# A nanobody against a charged helical face of a Pseudomonas DUF1652 protein

The helical site on this DUF1652 domain-containing protein from Pseudomonas mixes nonpolar side chains with arginines and acids. A binder has to cover the greasy surface without stranding the nearby charges away from water. All structures and binding outcomes here come from computational prediction, and none is measured.

Target sequence: MQTYLQAKRILEDSFAPYGCRCTLEADGSMTVQLLAPNSTDVELTVPKIPRQDWNSLRAVARLALELRQTLDLAILQKDRPASAMHQKAS

Starting nanobody: QVQLQESGGGLVQPGGSLRLSCAASGFTFSSYPMSWVRQAPGEGREWVSDISSEGDLTFYADSVKGRFTIARDNVKNTLYLLMDSLKSDDTAVYYCARENRNLPRDDDGGYDHWGQGTQVTVSS

Predicted starting complex, target first:
Amino acid sequence: MQTYLQAKRILEDSFAPYGCRCTLEADGSMTVQLLAPNSTDVELTVPKIPRQDWNSLRAVARLALELRQTLDLAILQKDRPASAMHQKAS
Amino acid sequence: QVQLQESGGGLVQPGGSLRLSCAASGFTFSSYPMSWVRQAPGEGREWVSDISSEGDLTFYADSVKGRFTIARDNVKNTLYLLMDSLKSDDTAVYYCARENRNLPRDDDGGYDHWGQGTQVTVSS
Repeated sequence: MQTYLQAKRILEDSFAPYGCRCTLEADGSMTVQLLAPNSTDVELTVPKIPRQDWNSLRAVARLALELRQTLDLAILQKDRPASAMHQKAS
Repeated sequence: QVQLQESGGGLVQPGGSLRLSCAASGFTFSSYPMSWVRQAPGEGREWVSDISSEGDLTFYADSVKGRFTIARDNVKNTLYLLMDSLKSDDTAVYYCARENRNLPRDDDGGYDHWGQGTQVTVSS
């Protein structure tokens, strides 16, 4: 069984050079923010991660892999032209 | 069609080494995290190791940490498990498995495709 502090440590180690800010919420869920390297700019925020998604080493490993993929997609979408997401009126 | 085929298993003495391979086809291998999972006779499946899609982030179960190494070659579409210092407790069928980014996580560890497995037997 992983504690919050153990899960936080694993996640922080998984995203270098990106910063990782973990917050334990009052309802027992965790919020993860991934920050641009050497910056306070937030690249990704994933709120309300339930305890079952980080309460074992396997769970934290899967969470880290999913966050990595989500971060990569978020960075890619920042590089796309805004017009690619615009809905044309006819 | 997604296909995963493991190879490289065999009989080895304690303290020995093996390299398992998993050939992947029918999907964009480099876009998926991958896992090794093993099943000993009469036991449930046990997670062994995960690797990120790019190969730069790895995780290991405590039972194998320091002895096993997961790796991938995204040019050859192949997943590897390098096993050193093998013990009798490592005897199992070893499966490669593809992580499913869109399945619920509440069972099966979130894997949508499995290989047929390769037998590893460690005996003196």

Numbering is sequential along each chain, with no antibody scheme, and residues are the binder's unless marked as the target's. Each design modifies the incumbent, the best so far, which at first is the starting nanobody.

## The loops around target Leu65 and Gln69

Design 1 makes two CDR3 swaps, Arg101 to Glu and Gly109 to Lys, which sharply lower predicted affinity relative to the incumbent. Arg101 normally rests on target Gln69, and the Gly109 backbone hydrogen bonds to target Arg58. The variant has no reliable pose, but lysine may bring unwelcome bulk and positive charge toward that arginine.

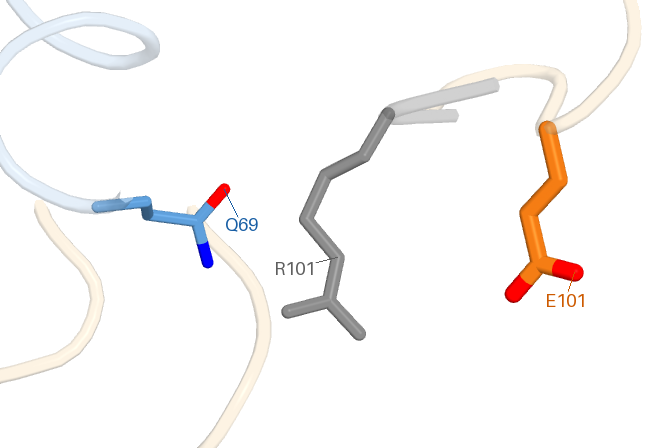
Arg101 to Glu, overlaid on the incumbent's pose beside target Gln69, with the old side chain gray, the new orange and the target blue. In every panel, a dashed line is a polar contact in that particular model; some don't hold up in repeat predictions, and the text doesn't count them.

In design 2, the outcome of Pro33 to Leu, Leu57 to Asp and Leu103 to Ala is a large predicted loss of binding. In the incumbent, CDR1's Pro33 lies against target Leu65 and Gln69, CDR2's Leu57 meets target Ser14, and CDR3's Leu103 grazes target Arg62. No dependable complex emerges, possibly because aspartate is costly to bury in leucine's place.

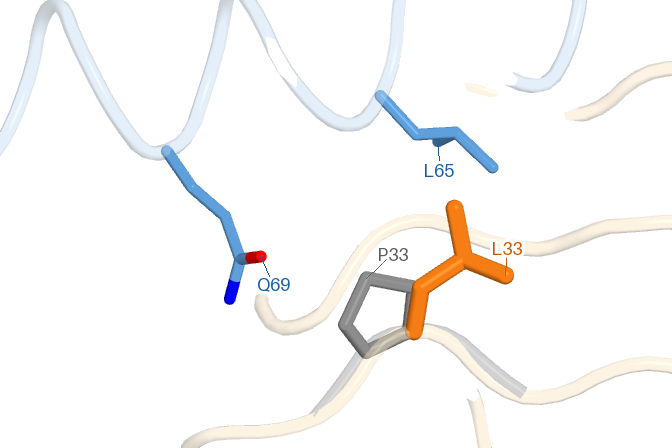
Pro33 to Leu, overlaid near target Leu65 and Gln69.

Design 3, with Ser52 to Phe, Ser53 to Asp and Leu57 to Asp in CDR2, appears to compromise modelled binding severely. The two serines ordinarily brush target Leu65 and Gln69, respectively. The new contacts are uncertain, though a ring and two acids could disturb an already acidic loop.

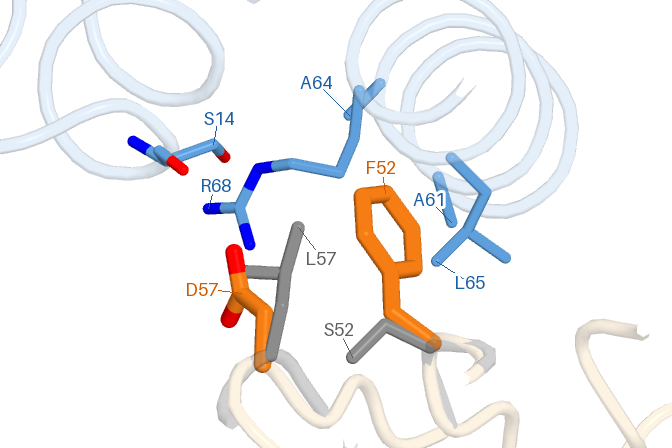
Ser52 to Phe and Leu57 to Asp, overlaid near target Ser14, Leu65 and Arg68.

Design 4 combines Pro33 to Met, Glu99 to Gln and Arg101 to Gly, and the predicted consequence for complex formation is a gain. Met33 keeps proline's contacts with target Leu65 and Gln69. In CDR3, Gln99 gives up a salt bridge to target Arg58, while Gly101 replaces packing on target Gln69 with a backbone hydrogen bond. Ser31 loses its own bond to that glutamine, but Leu57 now reaches target Leu65, and Leu103 meets target Leu63 and Glu66. A more flexible CDR3 may settle closer, although no swap is isolated. This becomes the incumbent.

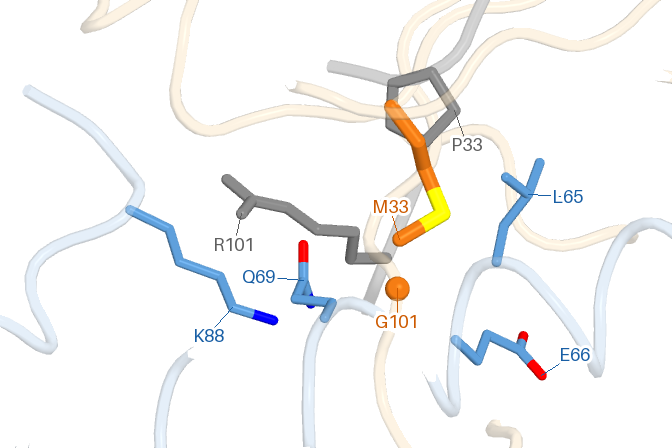
Pro33 to Met and Arg101 to Gly, with target Leu65, Glu66 and Gln69.

## CDR2 packing and the CDR3 backbone

Against this new baseline, design 5, with Met33 to Leu, Leu57 to Trp and Gly109 to Lys, greatly lowers expected affinity. The incumbent's Leu57 fits among target Ser14, Leu65 and Arg68, and its Gly109 backbone bonds to target Arg58 and Arg62. Larger residues may crowd both places, but no trustworthy pose confirms this.

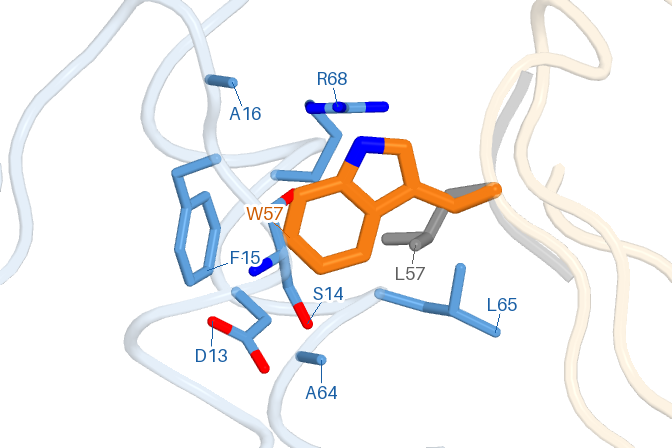
Leu57 to Trp, overlaid near target Ser14, Phe15, Leu65 and Arg68.

For design 6, the result of Thr28 to Asn, Leu57 to Tyr and Gly110 to Asp is a heavy loss of computed binding. Thr28 in CDR1 has no lasting target contact, and Gly110 in CDR3 only skims target Arg62. The variant's placement is unresolved; a rigid ring at 57 or lost glycine flexibility could be responsible.

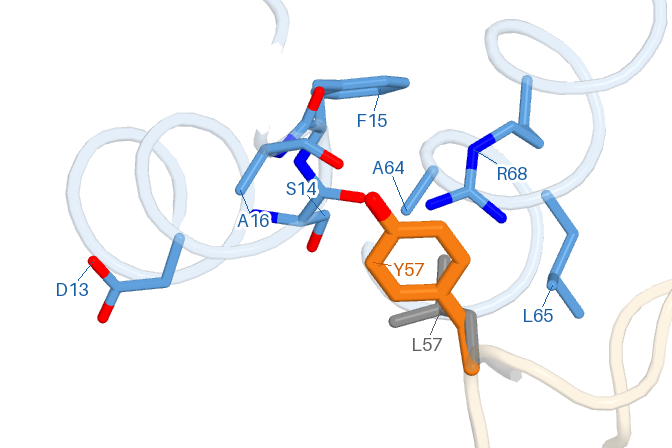
Leu57 to Tyr, overlaid near target Ser14, Phe15, Leu65 and Arg68.

## Around target Arg58 and Arg62

In design 7, Gly26 to Trp, Phe27 to Gln and Gln99 to Tyr appear to weaken predicted binding drastically. Neither CDR1 residue steadily touches the target in the incumbent, and Gln99 lightly contacts target Arg58, Arg62 and Leu65. Without a credible new pose, altered CDR1 folding and crowding by tyrosine both remain possible.

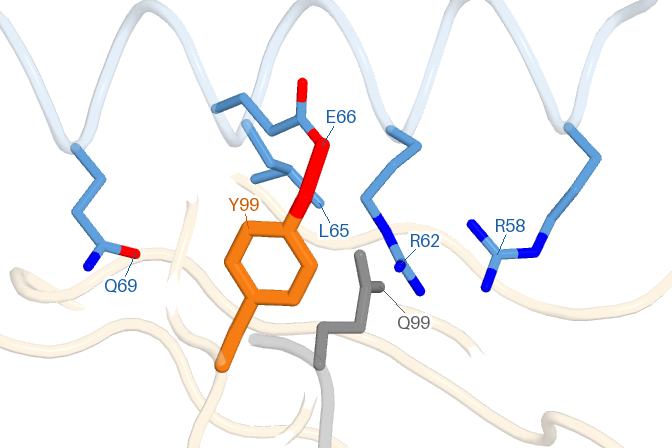
Gln99 to Tyr, with target Arg58, Arg62 and Leu65.

Design 8 pairs Gln99 to Glu with Arg105 to Lys, and the modelled effect on complex formation is a loss. Arg105 in CDR3 forms salt bridges with target Asp53 and Glu66 and hydrogen bonds to the backbone of target Ala59. Lys105 holds no steady contact, and Gly101 also loses its bond to target Gln69. Glu99 gains a salt bridge and Gly110 a backbone bond, both to target Arg62, apparently without making up the difference. Arginine's flat, multiply bonding head may matter beyond its charge.

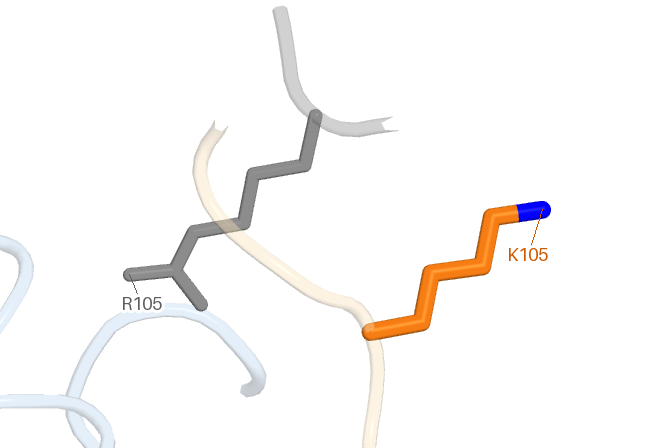
Arg105 to Lys, with the old binder laid onto the new pose and no target residue close enough to draw.

Compared with the incumbent, design 9, carrying Phe27 to Leu, Leu57 to Ile and Tyr111 to Val, has far lower predicted affinity. Tyr111 in CDR3 both leans on and hydrogen bonds to target Arg58, a combination valine cannot supply. Isoleucine also branches nearer the backbone than leucine. Either change could matter, and the variant finds no convincing pose.

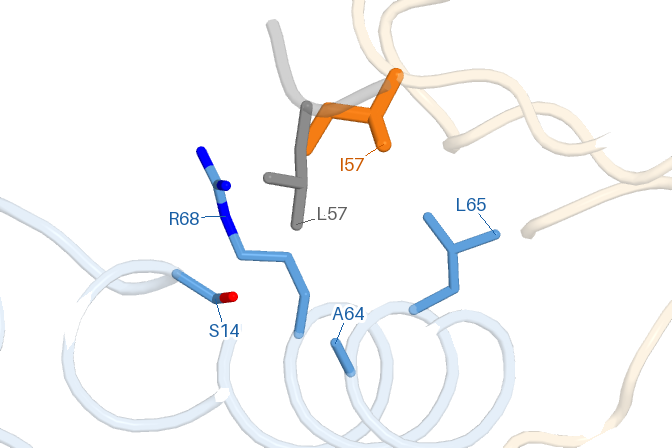
Leu57 to Ile, with target Ser14, Ala64, Leu65 and Arg68.

In design 10, the outcome of Ile51 to Val and Arg105 to Asn is a steep loss of modelled binding. Ile51 in CDR2 only grazes target Leu65, so suspicion falls on position 105, where a short, neutral asparagine cannot form salt bridges with the target's acids. The new geometry is uncertain.

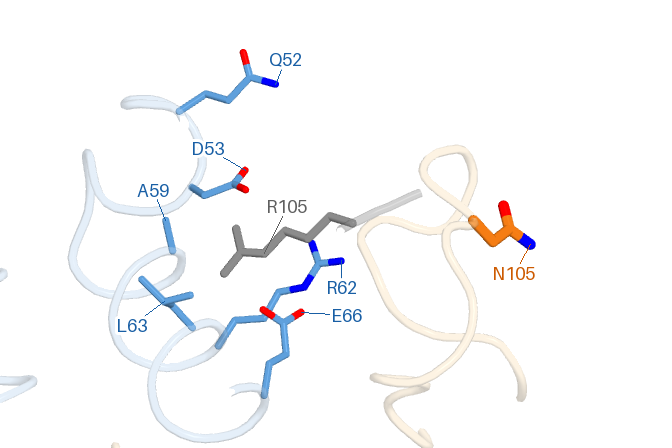
Arg105 to Asn, overlaid near target Asp53, Ala59, Arg62 and Glu66.

## The nonpolar patch and its charged rim

Design 11, with Asp50 to Phe and Phe59 to Gln in CDR2, appears to damage computed binding badly. In the incumbent, Asp50 pairs with target Arg58 and touches target Leu65, while Phe59 covers target Ile10, Ala61, Ala64 and Leu65. No reliable complex results. Polar glutamine is probably a poor cover for that patch, and a ring at 50 may not fit.

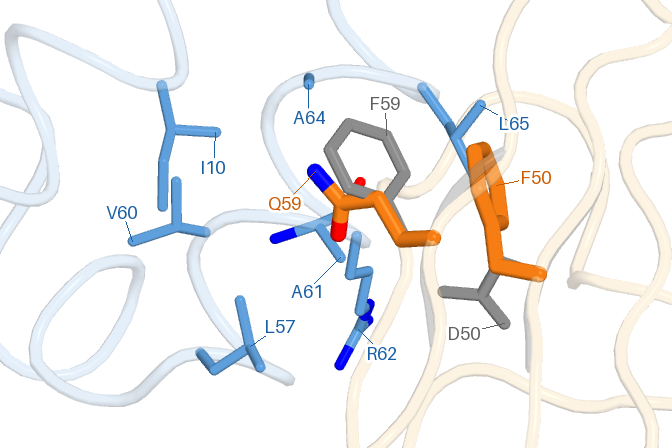
Phe59 to Gln and Asp50 to Phe, overlaid near target Ile10, Ala61, Ala64 and Leu65.

Design 12 makes Ser52 to Gly and Phe59 to Glu, and the expected consequence for complex formation is a large loss. Ser52 has only a glancing contact with target Leu65 to lose, whereas glutamate at 59 would press a charge against hydrocarbon. That seems the likelier cause, though the pose is unresolved.

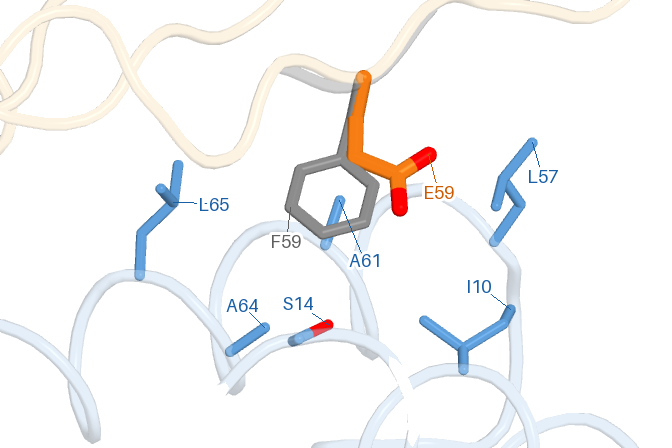
Phe59 to Glu, overlaid near target Ile10, Ala61, Ala64 and Leu65.

With the incumbent as baseline, design 13's Leu57 to Gln, Gly101 to Ala and Gly109 to Asp strongly lower predicted affinity. Both glycines bond through their backbones, 101 to target Gln69 and 109 to target Arg58 and Arg62. Side chains may restrict those conformations, while glutamine makes position 57 more polar. No firm pose distinguishes these explanations.

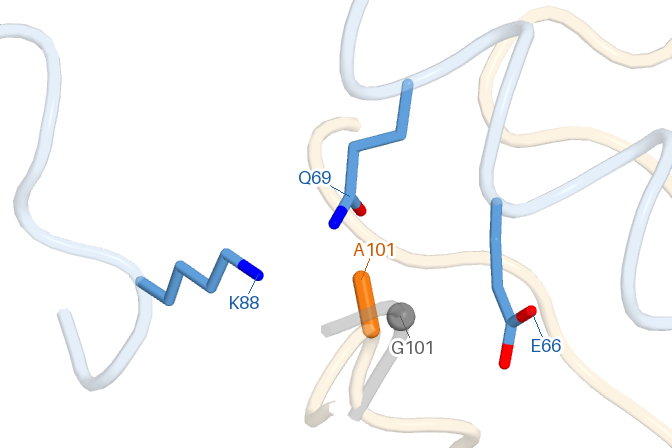
Gly101 to Ala, overlaid near target Glu66, Gln69 and Lys88.

For design 14, the result of Tyr32 to Lys, Asp50 to Ser and Phe59 to Ile is a major loss of computed binding. The swaps remove a CDR1 tyrosine that bonds to the backbone of target Ala89, the acid paired with target Arg58, and the ring over the nonpolar patch. Hydrophobicity alone may not suffice at 59, but with an uncertain pose the blame cannot be assigned.

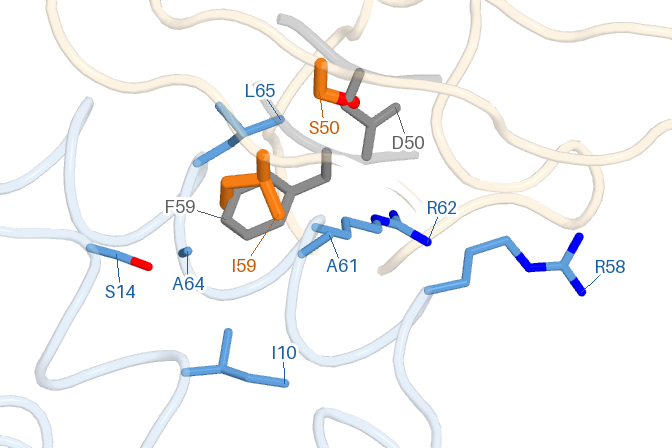
Phe59 to Ile and Asp50 to Ser, with target Ile10, Arg58, Ala61 and Leu65.

In design 15, Asp56 to Arg, Leu57 to Asp and Tyr111 to Asp appear to compromise predicted binding severely. Asp56 in CDR2 normally forms a salt bridge with target Arg68, so reversing its charge probably brings repulsion. The other swaps put acids where leucine and tyrosine provide packing, and the variant cannot be placed with confidence.

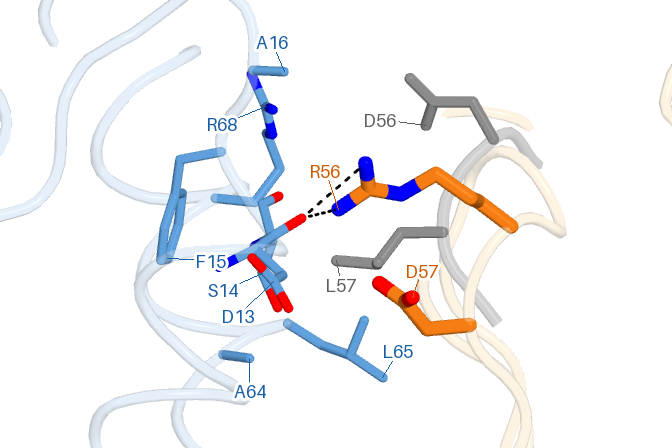
Leu57 to Asp and Asp56 to Arg, with target Ser14, Leu65 and Arg68.

Design 16 combines Met33 to Pro, Asp50 to Ser and Leu57 to Met, and the predicted effect on complex formation is a large gain. Met57 keeps contact with target Ser14 and Arg68, and trades target Leu65 for target Phe15 and Ala64. Its flexible, unbranched chain may reach surface that the other residues tried here fit poorly. Pro33 retains the packing on target Leu65 and Gln69. Ser50 merely brushes target Leu65, so the salt bridge from 50 is dispensable in this combination.

Elsewhere, Ser31 and Ser53 gain hydrogen bonds to target Gln69, and Glu54 pairs with target Arg68. Gly101 loses its bond to target Gln69, Arg105 its bond to target Ala59, and Leu103 its contact with target Leu63. The swaps cannot be credited separately, and all three pass into the new incumbent.

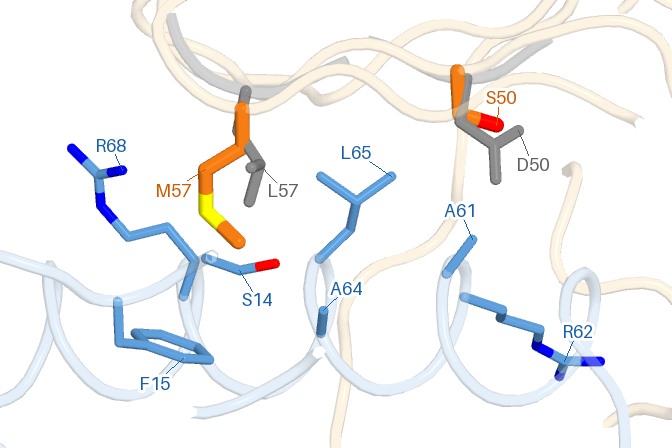
Leu57 to Met and Asp50 to Ser, with target Ser14, Phe15, Ala64, Leu65 and Arg68.

Against that baseline, design 17, with Gln99 to Glu and Leu103 to Ala, raises predicted affinity. Glu99 keeps glutamine's packing on target Leu65 and adds a salt bridge to target Arg58, which Tyr111 also engages again through packing and a hydrogen bond. Ala103 exchanges leucine's contacts with target Glu66 and Leu67 for a backbone bond to target Arg62. An acid at 99 may be more useful once Asp50 is gone, which would fit the gain in design 4, although neither swap is tested alone. Both are kept.

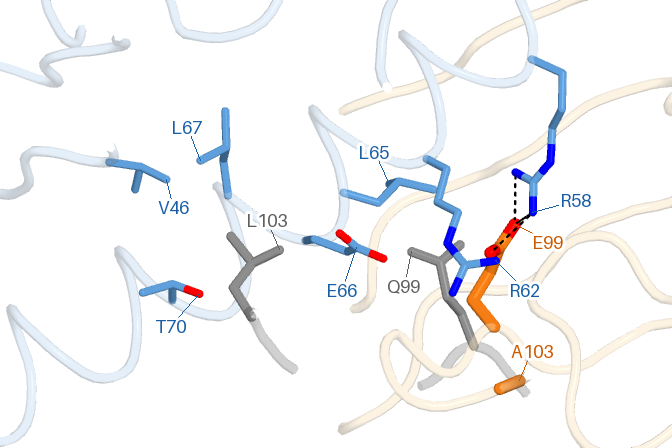
Gln99 to Glu and Leu103 to Ala, with target Arg58, Arg62, Leu65, Glu66 and Leu67.

## The whole interface

Design 17 ranks best overall, with predicted binding far better than the start's. Its net swaps are Asp50 to Ser, Leu57 to Met, Arg101 to Gly and Leu103 to Ala, and its interface is modelled with confidence.

Final nanobody: QVQLQESGGGLVQPGGSLRLSCAASGFTFSSYPMSWVRQAPGEGREWVSSISSEGDMTFYADSVKGRFTIARDNVKNTLYLLMDSLKSDDTAVYYCARENGNAPRDDDGGYDHWGQGTQVTVSS

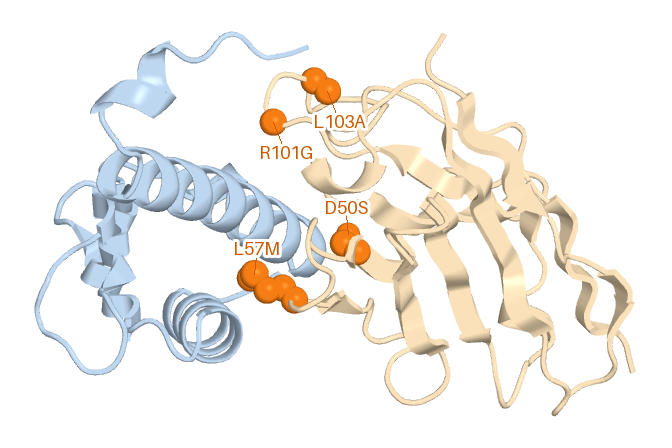
The final complex, with the target pale blue, the binder pale orange and side chains that differ from the start as orange spheres.

The predictions favor a nonpolar core: aromatic Phe59 over target Ile10, Ala61, Ala64 and Leu65, flexible Met57 beside target Phe15, and Pro33 against target Leu65. Framework Trp47, never varied, covers target Leu57, Arg58 and Ala61. Around this core they favor matched polar partners, with Glu99 and Tyr111 at target Arg58, acids at 54 and 56 for target Arg68, and Arg105 at target Asp53. Small residues at 101, 103 and 109 seem to let the CDR3 backbone bond to the target's arginines.

Because every design changes several residues, the cautions are inferences. The predictions favor avoiding acids, amides, rings or isoleucine at 57 and charged residues at 109, while keeping the aromatic rings at 59 and 111 and the arginine at 105.